# Design review: a nanobody against a Caulobacteraceae PAS domain-containing protein

The target is a PAS domain-containing protein from Caulobacteraceae, and the sequence below may be only one domain of it. PAS domains are widespread sensory and protein-interaction modules. The binder is a nanobody of 120 residues. All structures and all effects on binding described here come from a prediction model; none was measured in a laboratory.

Target sequence: MLDYLARQYADSDTAVVITDVDFSATGPKILFSNAAAERMTGYAPSEMIGRTPRMLQGAGTTLAARKALARAIRRDDRSTVVIRNYRKNGEPYDCAISVQILRDAAGAPTLALAFEQERPIRAGRRRTFGD

Starting nanobody sequence: QVQLQESGGGSVQAGGSLRLSCVASGSTSGIEFMDWYRQAPGKQRELVAGIFSGGRTFYGDFVKGRFTISRDNAKNTVYLQMDSLKPEDTAVYYCAAFSLSPEGPPRNYWGHGTQVTVSS

The predicted pose of the binder on its target:
Amino acid sequence: MLDYLARQYADSDTAVVITDVDFSATGPKILFSNAAAERMTGYAPSEMIGRTPRMLQGAGTTLAARKALARAIRRDDRSTVVIRNYRKNGEPYDCAISVQILRDAAGAPTLALAFEQERPIRAGRRRTFGD
Amino acid sequence: QVQLQESGGGSVQAGGSLRLSCVASGSTSGIEFMDWYRQAPGKQRELVAGIFSGGRTFYGDFVKGRFTISRDNAKNTVYLQMDSLKPEDTAVYYCAAFSLSPEGPPRNYWGHGTQVTVSS
């Protein structure tokens, strides 16, 4: 599965990050990020692999957004969550994230597939995704 | 925009089989994958199966080899073959599509659902 997704999304215009499914305090660990994710974040894949996606969060990342992302992942409902992230150079950006949990034929979770898209910063506005 | 139309639902006795179909129409080129969800009364909606545009499949935790997702690219149609049906499979089954666009947010499109009823 990981090799298939890496080939499919390597040159996608959409930022893709793939992790393992260890959602403990030390995980999940990044297993793949594509060129679009490098352009968005400023981190090369070699700088992201083995680290957690929390590496992109910072002082402006709200607890509410972190909780909404955790709920979306736990519910496996693929809802989009907007979270404040920070590039390698420290610049803030708002990131719309949709996560799909991938399971094998036995139903065991194997990978988390994240699609990420930068949104214009709109300070003080609440965002909802219900489409 | 994407429109999804399910068909093939109905009533069947336990141990029986049904085949659901979902036809996608409209702006389908941005679809990354299509999938099936189900929702029984009083329960949360849950993933049944999905298929990537490249043909790789993924399944929900309860399926355990009883259901198979497939696609016909020429018809923009995704199928759910449901075998060894049990009364607990009784639900409304929804087709969904996940679509990406460079100009806007990712979108989830949903069909109206088709009822599956499995009697003991």

Both chains are numbered sequentially as shown, not by an antibody scheme. The site combines an N-terminal helix carrying Tyr4, Leu5, Gln8 and Tyr9 with strands that present Gln100, Leu102, Leu113, Phe115 and Gln117. It is largely nonpolar, with arginines at positions 78, 103 and 119 around it.

In the starting model, all three CDRs of the binder touched this surface. Phe33 and Asp35 in CDR1 met the target's Arg78, the latter through a salt bridge. Phe52, Arg56 and Phe58 in CDR2 covered the helix and Leu102, while Phe98, Leu100 and Pro106 in CDR3 lay along the strands. This design was the first incumbent.

1. The first mutant carried one substitution in CDR3, Gly104 to Ala. Its predicted affinity decreased greatly, and the incumbent stayed. The backbone of Gly104 had hydrogen-bonded to the target's Gln117, but the mutant was not placed with confidence, so its own contacts are unknown. Even a methyl group may be unwelcome at this point in the loop.

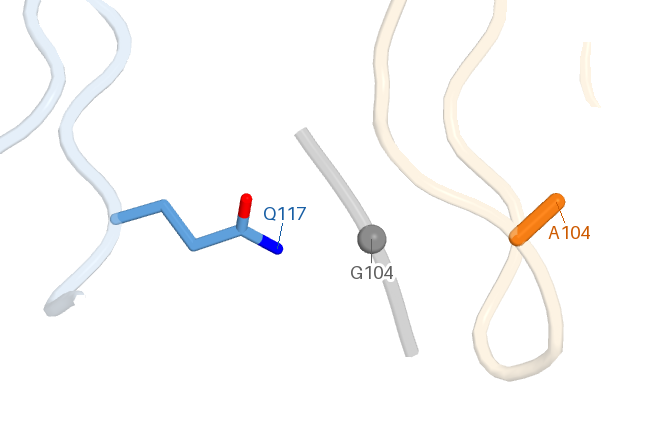
Gly104 to Ala, with the old side chain gray, the new one orange and the target's Gln117 blue; the variant is laid onto the earlier design's pose. These views use one predicted model apiece and draw its polar contacts as dashes; the discussion ignores those that don't recur across predictions.

2. Phe33 to Tyr in CDR1 was combined with Leu100 to Phe in CDR3. The pair ranked far worse by prediction and was dropped. Phe33 had rested on the target's Arg78, Gln100 and Phe115, and Leu100 on Thr14 and Phe115. No reliable placement emerged for the mutant. One substitution added a hydroxyl and the other added bulk, and either might have disturbed the fit; the pair cannot say which.

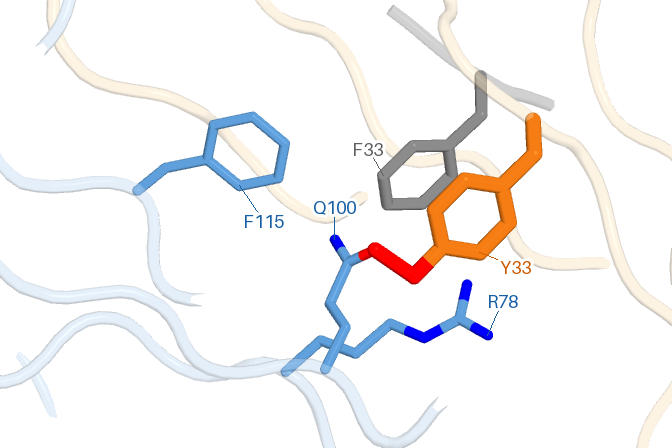
Phe33 to Tyr beside the target's Arg78, Gln100 and Phe115.

3. Phe33 to Tyr returned, this time with Arg56 to Asn in CDR2. The combination was computed to be unfavorable, and the incumbent was kept. Arg56 had lain against the target's Met1 and Tyr4, a contact that the shorter asparagine may not have reached. The model was again unsure of the pose, and the two effects remain entangled.

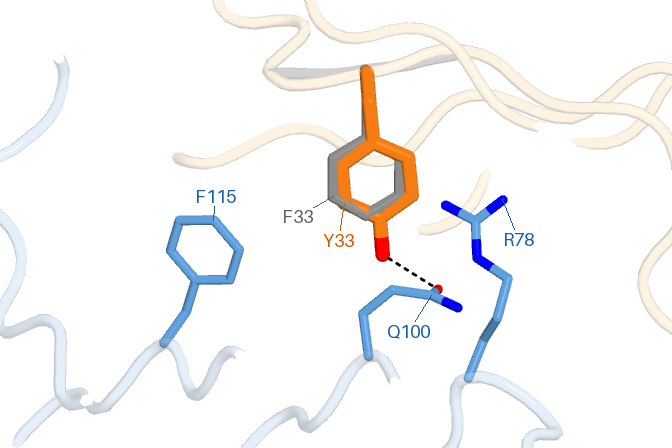
Phe33 to Tyr beside the target's Arg78, Gln100 and Phe115, from the mutant that also carried Arg56 to Asn.

4. Four substitutions came together: Phe33 to Tyr, Phe58 to Leu, Tyr59 to Asp and Leu100 to Tyr. Predicted affinity decreased by a large margin, and none was carried forward. Phe58, in CDR2, had covered the target's Gln100 and Leu102, whereas Tyr59 had only grazed Arg103 and Asp104. With no dependable pose for the mutant, the loss cannot be divided among the four, though two new polar groups at a largely nonpolar surface may have contributed.

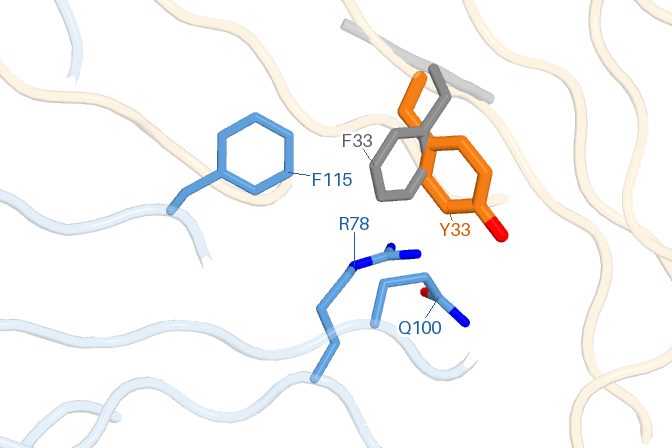
Phe33 to Tyr near the target's Arg78, Gln100 and Phe115, laid onto the earlier design's pose.

5. Gly104 was changed again, now to Arg. This mutant also ranked far worse in the predictions, leaving the incumbent in place. The glycine's backbone hydrogen bond to the target's Gln117 could not be traced in any trustworthy new pose. Alanine is small and neutral, arginine long and charged, so what they share is the loss of glycine, which is probably the relevant feature.

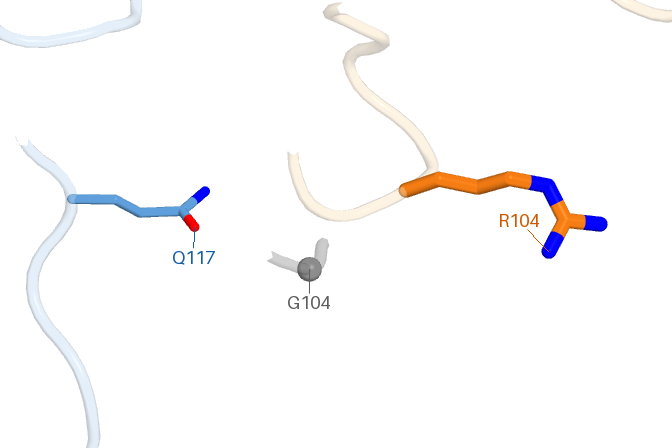
Gly104 to Arg near the target's Gln117, laid onto the earlier design's pose.

6. Asp35 to Thr, Phe52 to Tyr, Tyr59 to Pro and Leu100 to His were tested as a set. The set was computed to be strongly unfavorable and was set aside. Asp35 had formed a salt bridge with the target's Arg78, and Phe52 had sat among Tyr4, Leu5, Leu102 and Leu113. Threonine cannot supply the lost negative charge, which may have mattered here, but the uncertain pose and the three companions prevent any firm attribution.

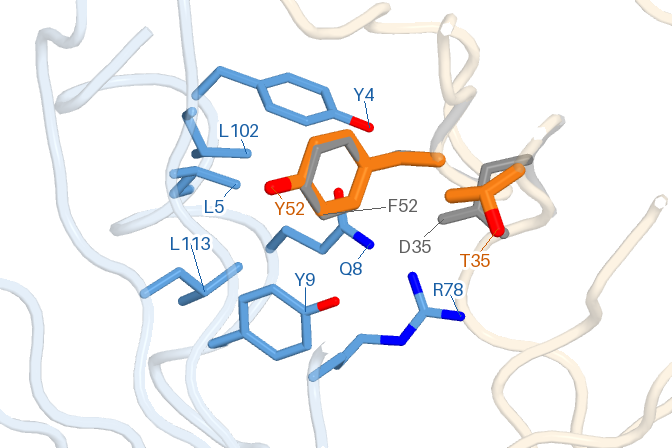
Phe52 to Tyr and Asp35 to Thr near the target's Tyr4, Leu5, Leu102, Leu113 and Arg78, laid onto the earlier design's pose.

7. Arg56 to Leu was made alone in CDR2. Predicted affinity increased, and the mutant became the new incumbent. Arginine had touched the target's Met1 and Tyr4; leucine kept both and added Leu5, while neighboring Phe52 also reached Tyr9. A nonpolar side chain probably suits this greasy patch better than a charged one.

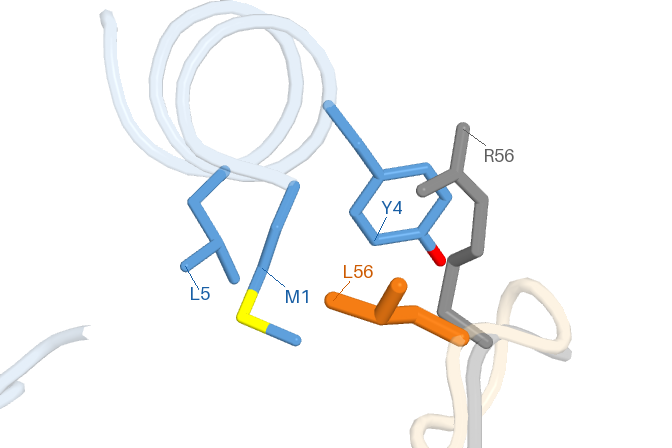
Arg56 to Leu beside the target's Met1, Tyr4 and Leu5.

8. Phe98 to Leu in CDR3 was then tried on its own. It ranked worse by prediction, so Phe98 stayed. Leucine still met the target's Arg78 and Phe115 but no longer Ser98. Elsewhere, Tyr37 lost a hydrogen bond to Arg78, while Pro106 gained contact with Ser98. The smaller side chain may have given up useful surface, although the mixed changes around it leave the cause unsettled.

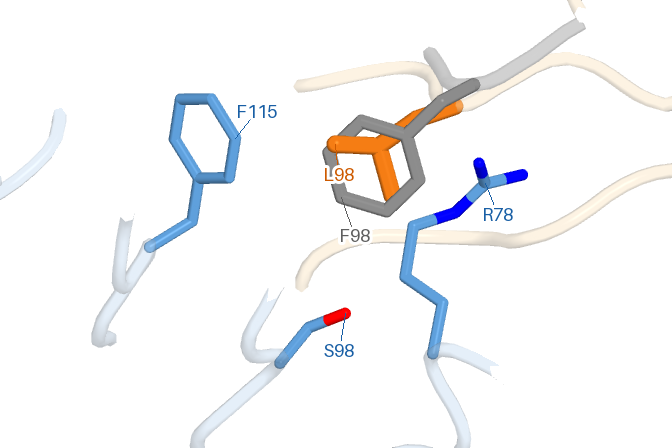
Phe98 to Leu beside the target's Arg78, Ser98 and Phe115.

9. Gly54 to Ser, in CDR2, was computed to be unfavorable, and the glycine was retained. The backbone hydrogen bond to the target's Tyr4 survived, and the serine side chain added hydrogen bonds to Tyr4 and Gln8. On contacts alone this should have looked like a gain, so they do not explain the result.

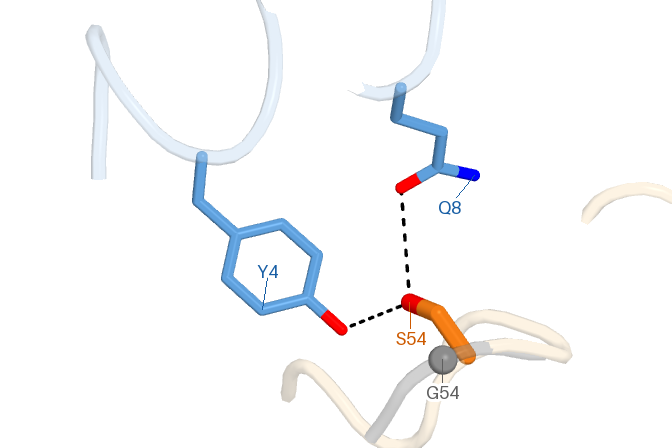
Gly54 to Ser beside the target's Tyr4 and Gln8.

10. Phe33 to Ile was a single substitution in CDR1. The predictions ranked it better, and it was carried forward. Isoleucine held on to the target's Arg78 and Phe115 but not Gln100. Tyr37 exchanged its hydrogen bond with Arg78 for contact with Asp77, and Tyr59 lost its contacts with Arg103 and Asp104. An aliphatic side chain evidently sufficed in the model, but the contacts do not show why it did better.

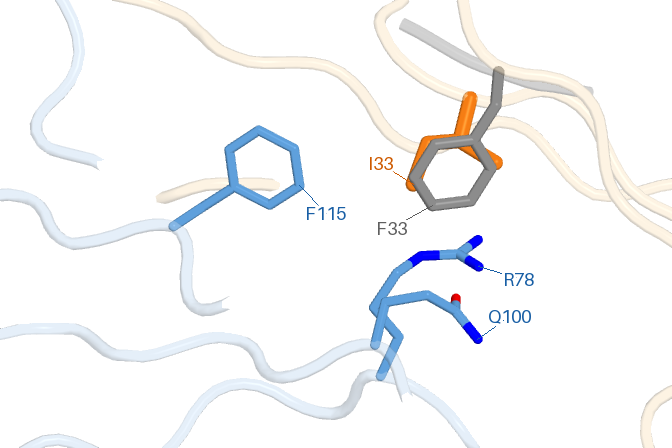
Phe33 to Ile beside the target's Arg78, Gln100 and Phe115.

11. Ser53 to Arg, Phe98 to Leu, Glu103 to Gly and Arg107 to Glu were introduced together. Predicted affinity increased, and all four entered the incumbent. Ser53 gave up a hydrogen bond to the target's Gln8, Leu98 kept only Phe115, and the backbones of Ser101 and Gly104 released Gln117. Against those losses, Pro106 now lay on Ala96, Ser98 and Phe115. That added nonpolar contact may have compensated, but no single substitution can claim the gain.

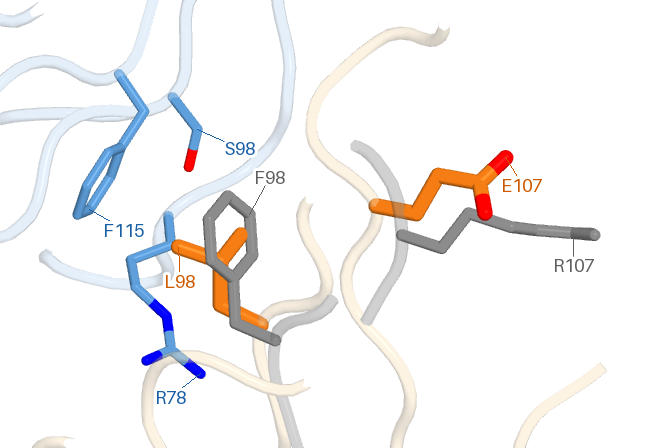
Phe98 to Leu and Arg107 to Glu near the target's Arg78, Ser98 and Phe115.

12. Phe52 to Gly was paired with Pro106 to Ser. The pair ranked far worse in the computation and was rejected. Phe52 had covered the target's Leu5, Tyr9, Leu102 and Leu113; Pro106 had lain on Ala96, Ser98 and Phe115, with its backbone hydrogen-bonded to Thr80. Both changes removed nonpolar surface, a likely reason for the drop, though their shares are unknown and the pose was unreliable.

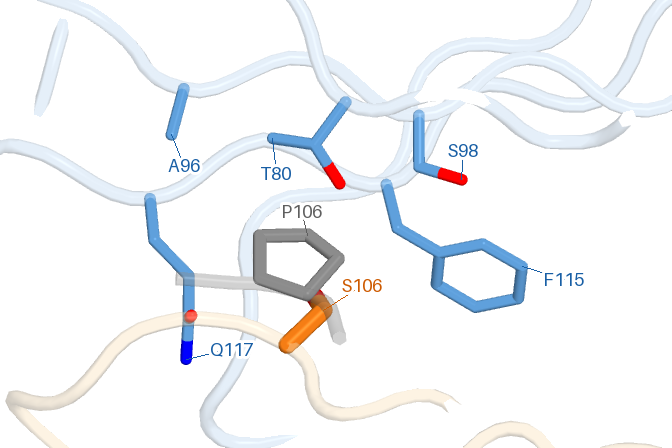
Pro106 to Ser near the target's Thr80, Ala96, Ser98, Phe115 and Gln117.

13. Asp35 to Ser in CDR1 was joined by Gly54 to Lys in CDR2. Together they were computed to be favorable and formed the new incumbent. Ser35 replaced the salt bridge to the target's Arg78 with a hydrogen bond. Lys54 lost the backbone hydrogen bond to Tyr4 but lay along Gln8. The model evidently did not need the salt bridge in this setting, yet neither substitution was isolated and the contacts do not reveal the source of the gain.

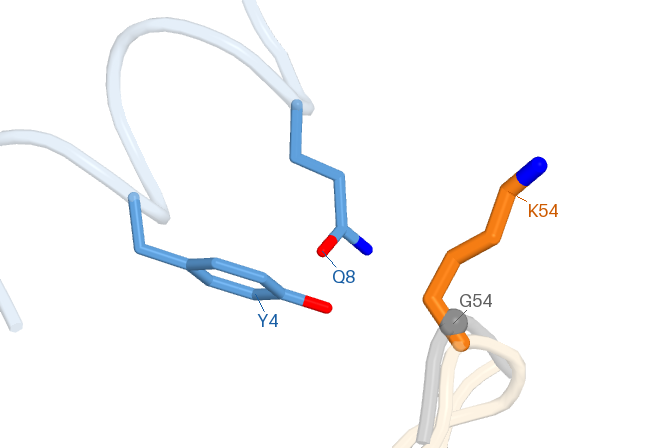
Gly54 to Lys beside the target's Tyr4 and Gln8.

14. The next mutant combined Phe52 to Gln, Phe58 to Leu, Tyr59 to Gln and Asn108 to Gly. Its predicted affinity decreased greatly, and the incumbent stood. Phe52 and Phe58 had shared the target's Leu102, with Leu113 and Gln100 on either side of the contact list. Asn108 had hydrogen-bonded to both the backbone and side chain of Arg78, which glycine, lacking a side chain, cannot do in the same way. No confident placement was available to separate these losses.

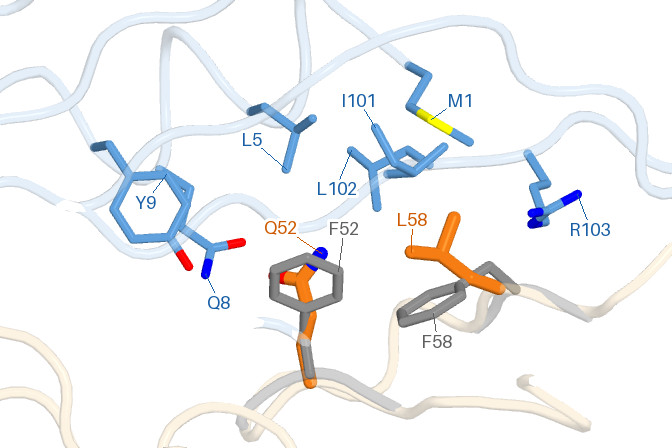
Phe52 to Gln and Phe58 to Leu near the target's Leu5, Tyr9, Ile101 and Leu102, laid onto the earlier design's pose.

15. Phe58 to Ser and Leu100 to Phe were made together. This mutant ranked far worse by prediction and went no further. Phe58 had covered the target's Gln100 and Leu102, and Leu100 had met Thr14 and Phe115. Serine is too small and polar to replace phenylalanine's nonpolar surface, which may account for part of the loss; the larger residue at position 100 may account for some too.

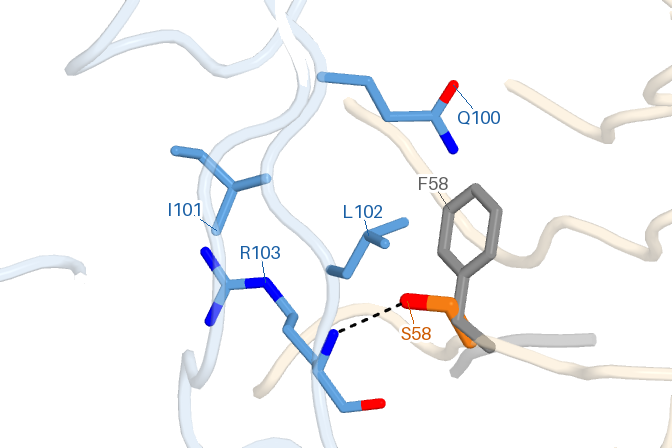
Phe58 to Ser near the target's Gln100, Ile101, Leu102 and Arg103.

16. Phe52 to Ser, Phe58 to His, Gly104 to Val and Glu107 to Gln formed another set of four. It was computed to be strongly unfavorable, so nothing changed in the incumbent. The two phenylalanines had covered the target's Leu102 and its neighbors; Gly104 had only light contact with Gln117 and Arg119, and Glu107 had none that held. Replacing two nonpolar rings with more polar side chains is a plausible cause, but the pose was not trustworthy and the set was never split.

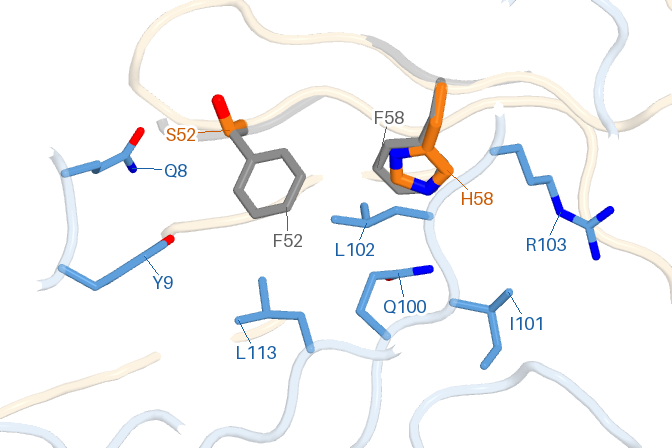
Phe58 to His and Phe52 to Ser near the target's Gln100, Leu102 and Leu113, laid onto the earlier design's pose.

17. Ser35 to Gln, Tyr59 to Trp, Leu100 to Val and Gly104 to Tyr were combined. The mutant ranked worse in the predictions and was not adopted. Gln35 hydrogen-bonded to the target's Arg78 and Gln100, Val100 kept Thr14 and Phe115, and Tyr104 merely brushed Gln117. Since several contacts were kept or gained, they do not explain the decline.

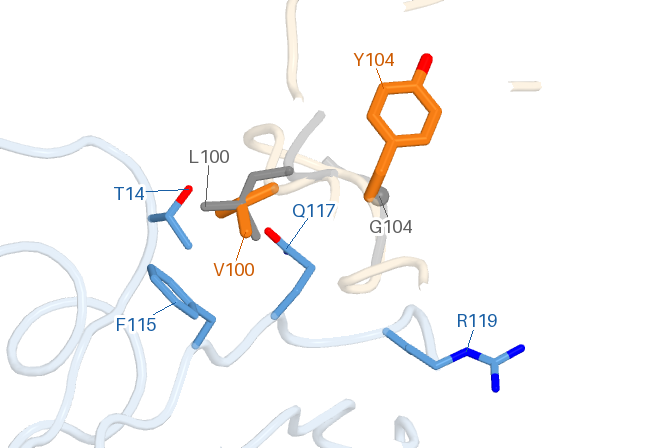
Leu100 to Val and Gly104 to Tyr near the target's Thr14, Phe115, Gln117 and Arg119.

18. Leu100 to Ile was tested alone. Predicted affinity was essentially unchanged, and the incumbent was retained. Isoleucine kept the target's Phe115 but lost Thr14. The two side chains are similar in size and equally nonpolar, which probably explains the near tie.

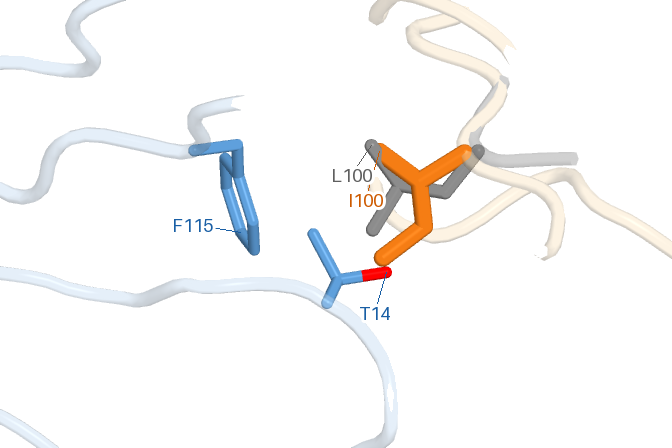
Leu100 to Ile beside the target's Thr14 and Phe115.

The best design overall was the mutant from paragraph 13. It differed from the start by Phe33 to Ile, Asp35 to Ser, Ser53 to Arg, Gly54 to Lys, Arg56 to Leu, Phe98 to Leu, Glu103 to Gly and Arg107 to Glu. It was predicted to rank far better than the starting design, with a confidently modelled interface.

Best design sequence: QVQLQESGGGSVQAGGSLRLSCVASGSTSGIEIMSWYRQAPGKQRELVAGIFRKGLTFYGDFVKGRFTISRDNAKNTVYLQMDSLKPEDTAVYYCAALSLSPGGPPENYWGHGTQVTVSS

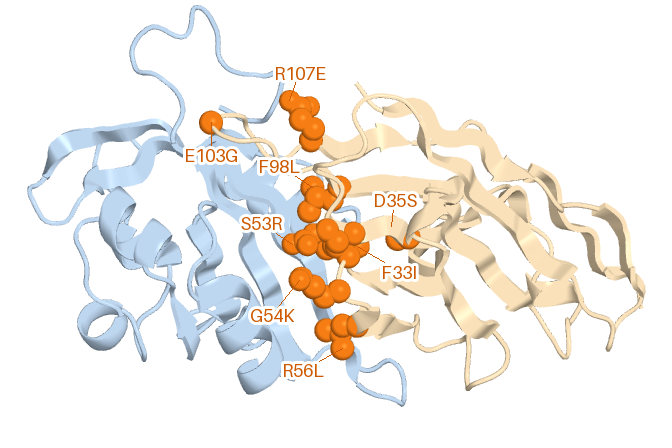
The whole complex, with the target pale blue, the binder pale orange and the side chains that differ from the start shown as orange spheres.

What the predictions favored against this target was a nonpolar core with a few polar contacts at Arg78. In CDR2, they favored keeping phenylalanine at 52 and 58, over Leu102 and its neighbors. Every replacement there ranked far worse, though always in company. Position 56 favored leucine against Tyr4 and Leu5, the clearest single gain in chemical terms.

Position 33 favored isoleucine, while tyrosine appeared only in losing combinations. Position 100 favored a mid-sized aliphatic side chain: leucine and isoleucine were nearly equal, and larger or polar replacements failed only alongside other changes. Pro106 and Asn108 also seem worth keeping, the first for nonpolar contact and the second for its hydrogen bonds to Arg78, although neither was tested alone.

Gly104 is best left as glycine, since alanine and arginine each caused a large predicted loss by themselves. Other positions depended on their surroundings. Leucine at 98 was unfavorable alone but part of a later favorable set. Serine at 35 and lysine at 54 succeeded as a pair, whereas serine at 54 alone did not. The predictions therefore advise against polar replacements in the Phe52 and Phe58 patch, side chains at 104, and judging a substitution by its number of contacts alone.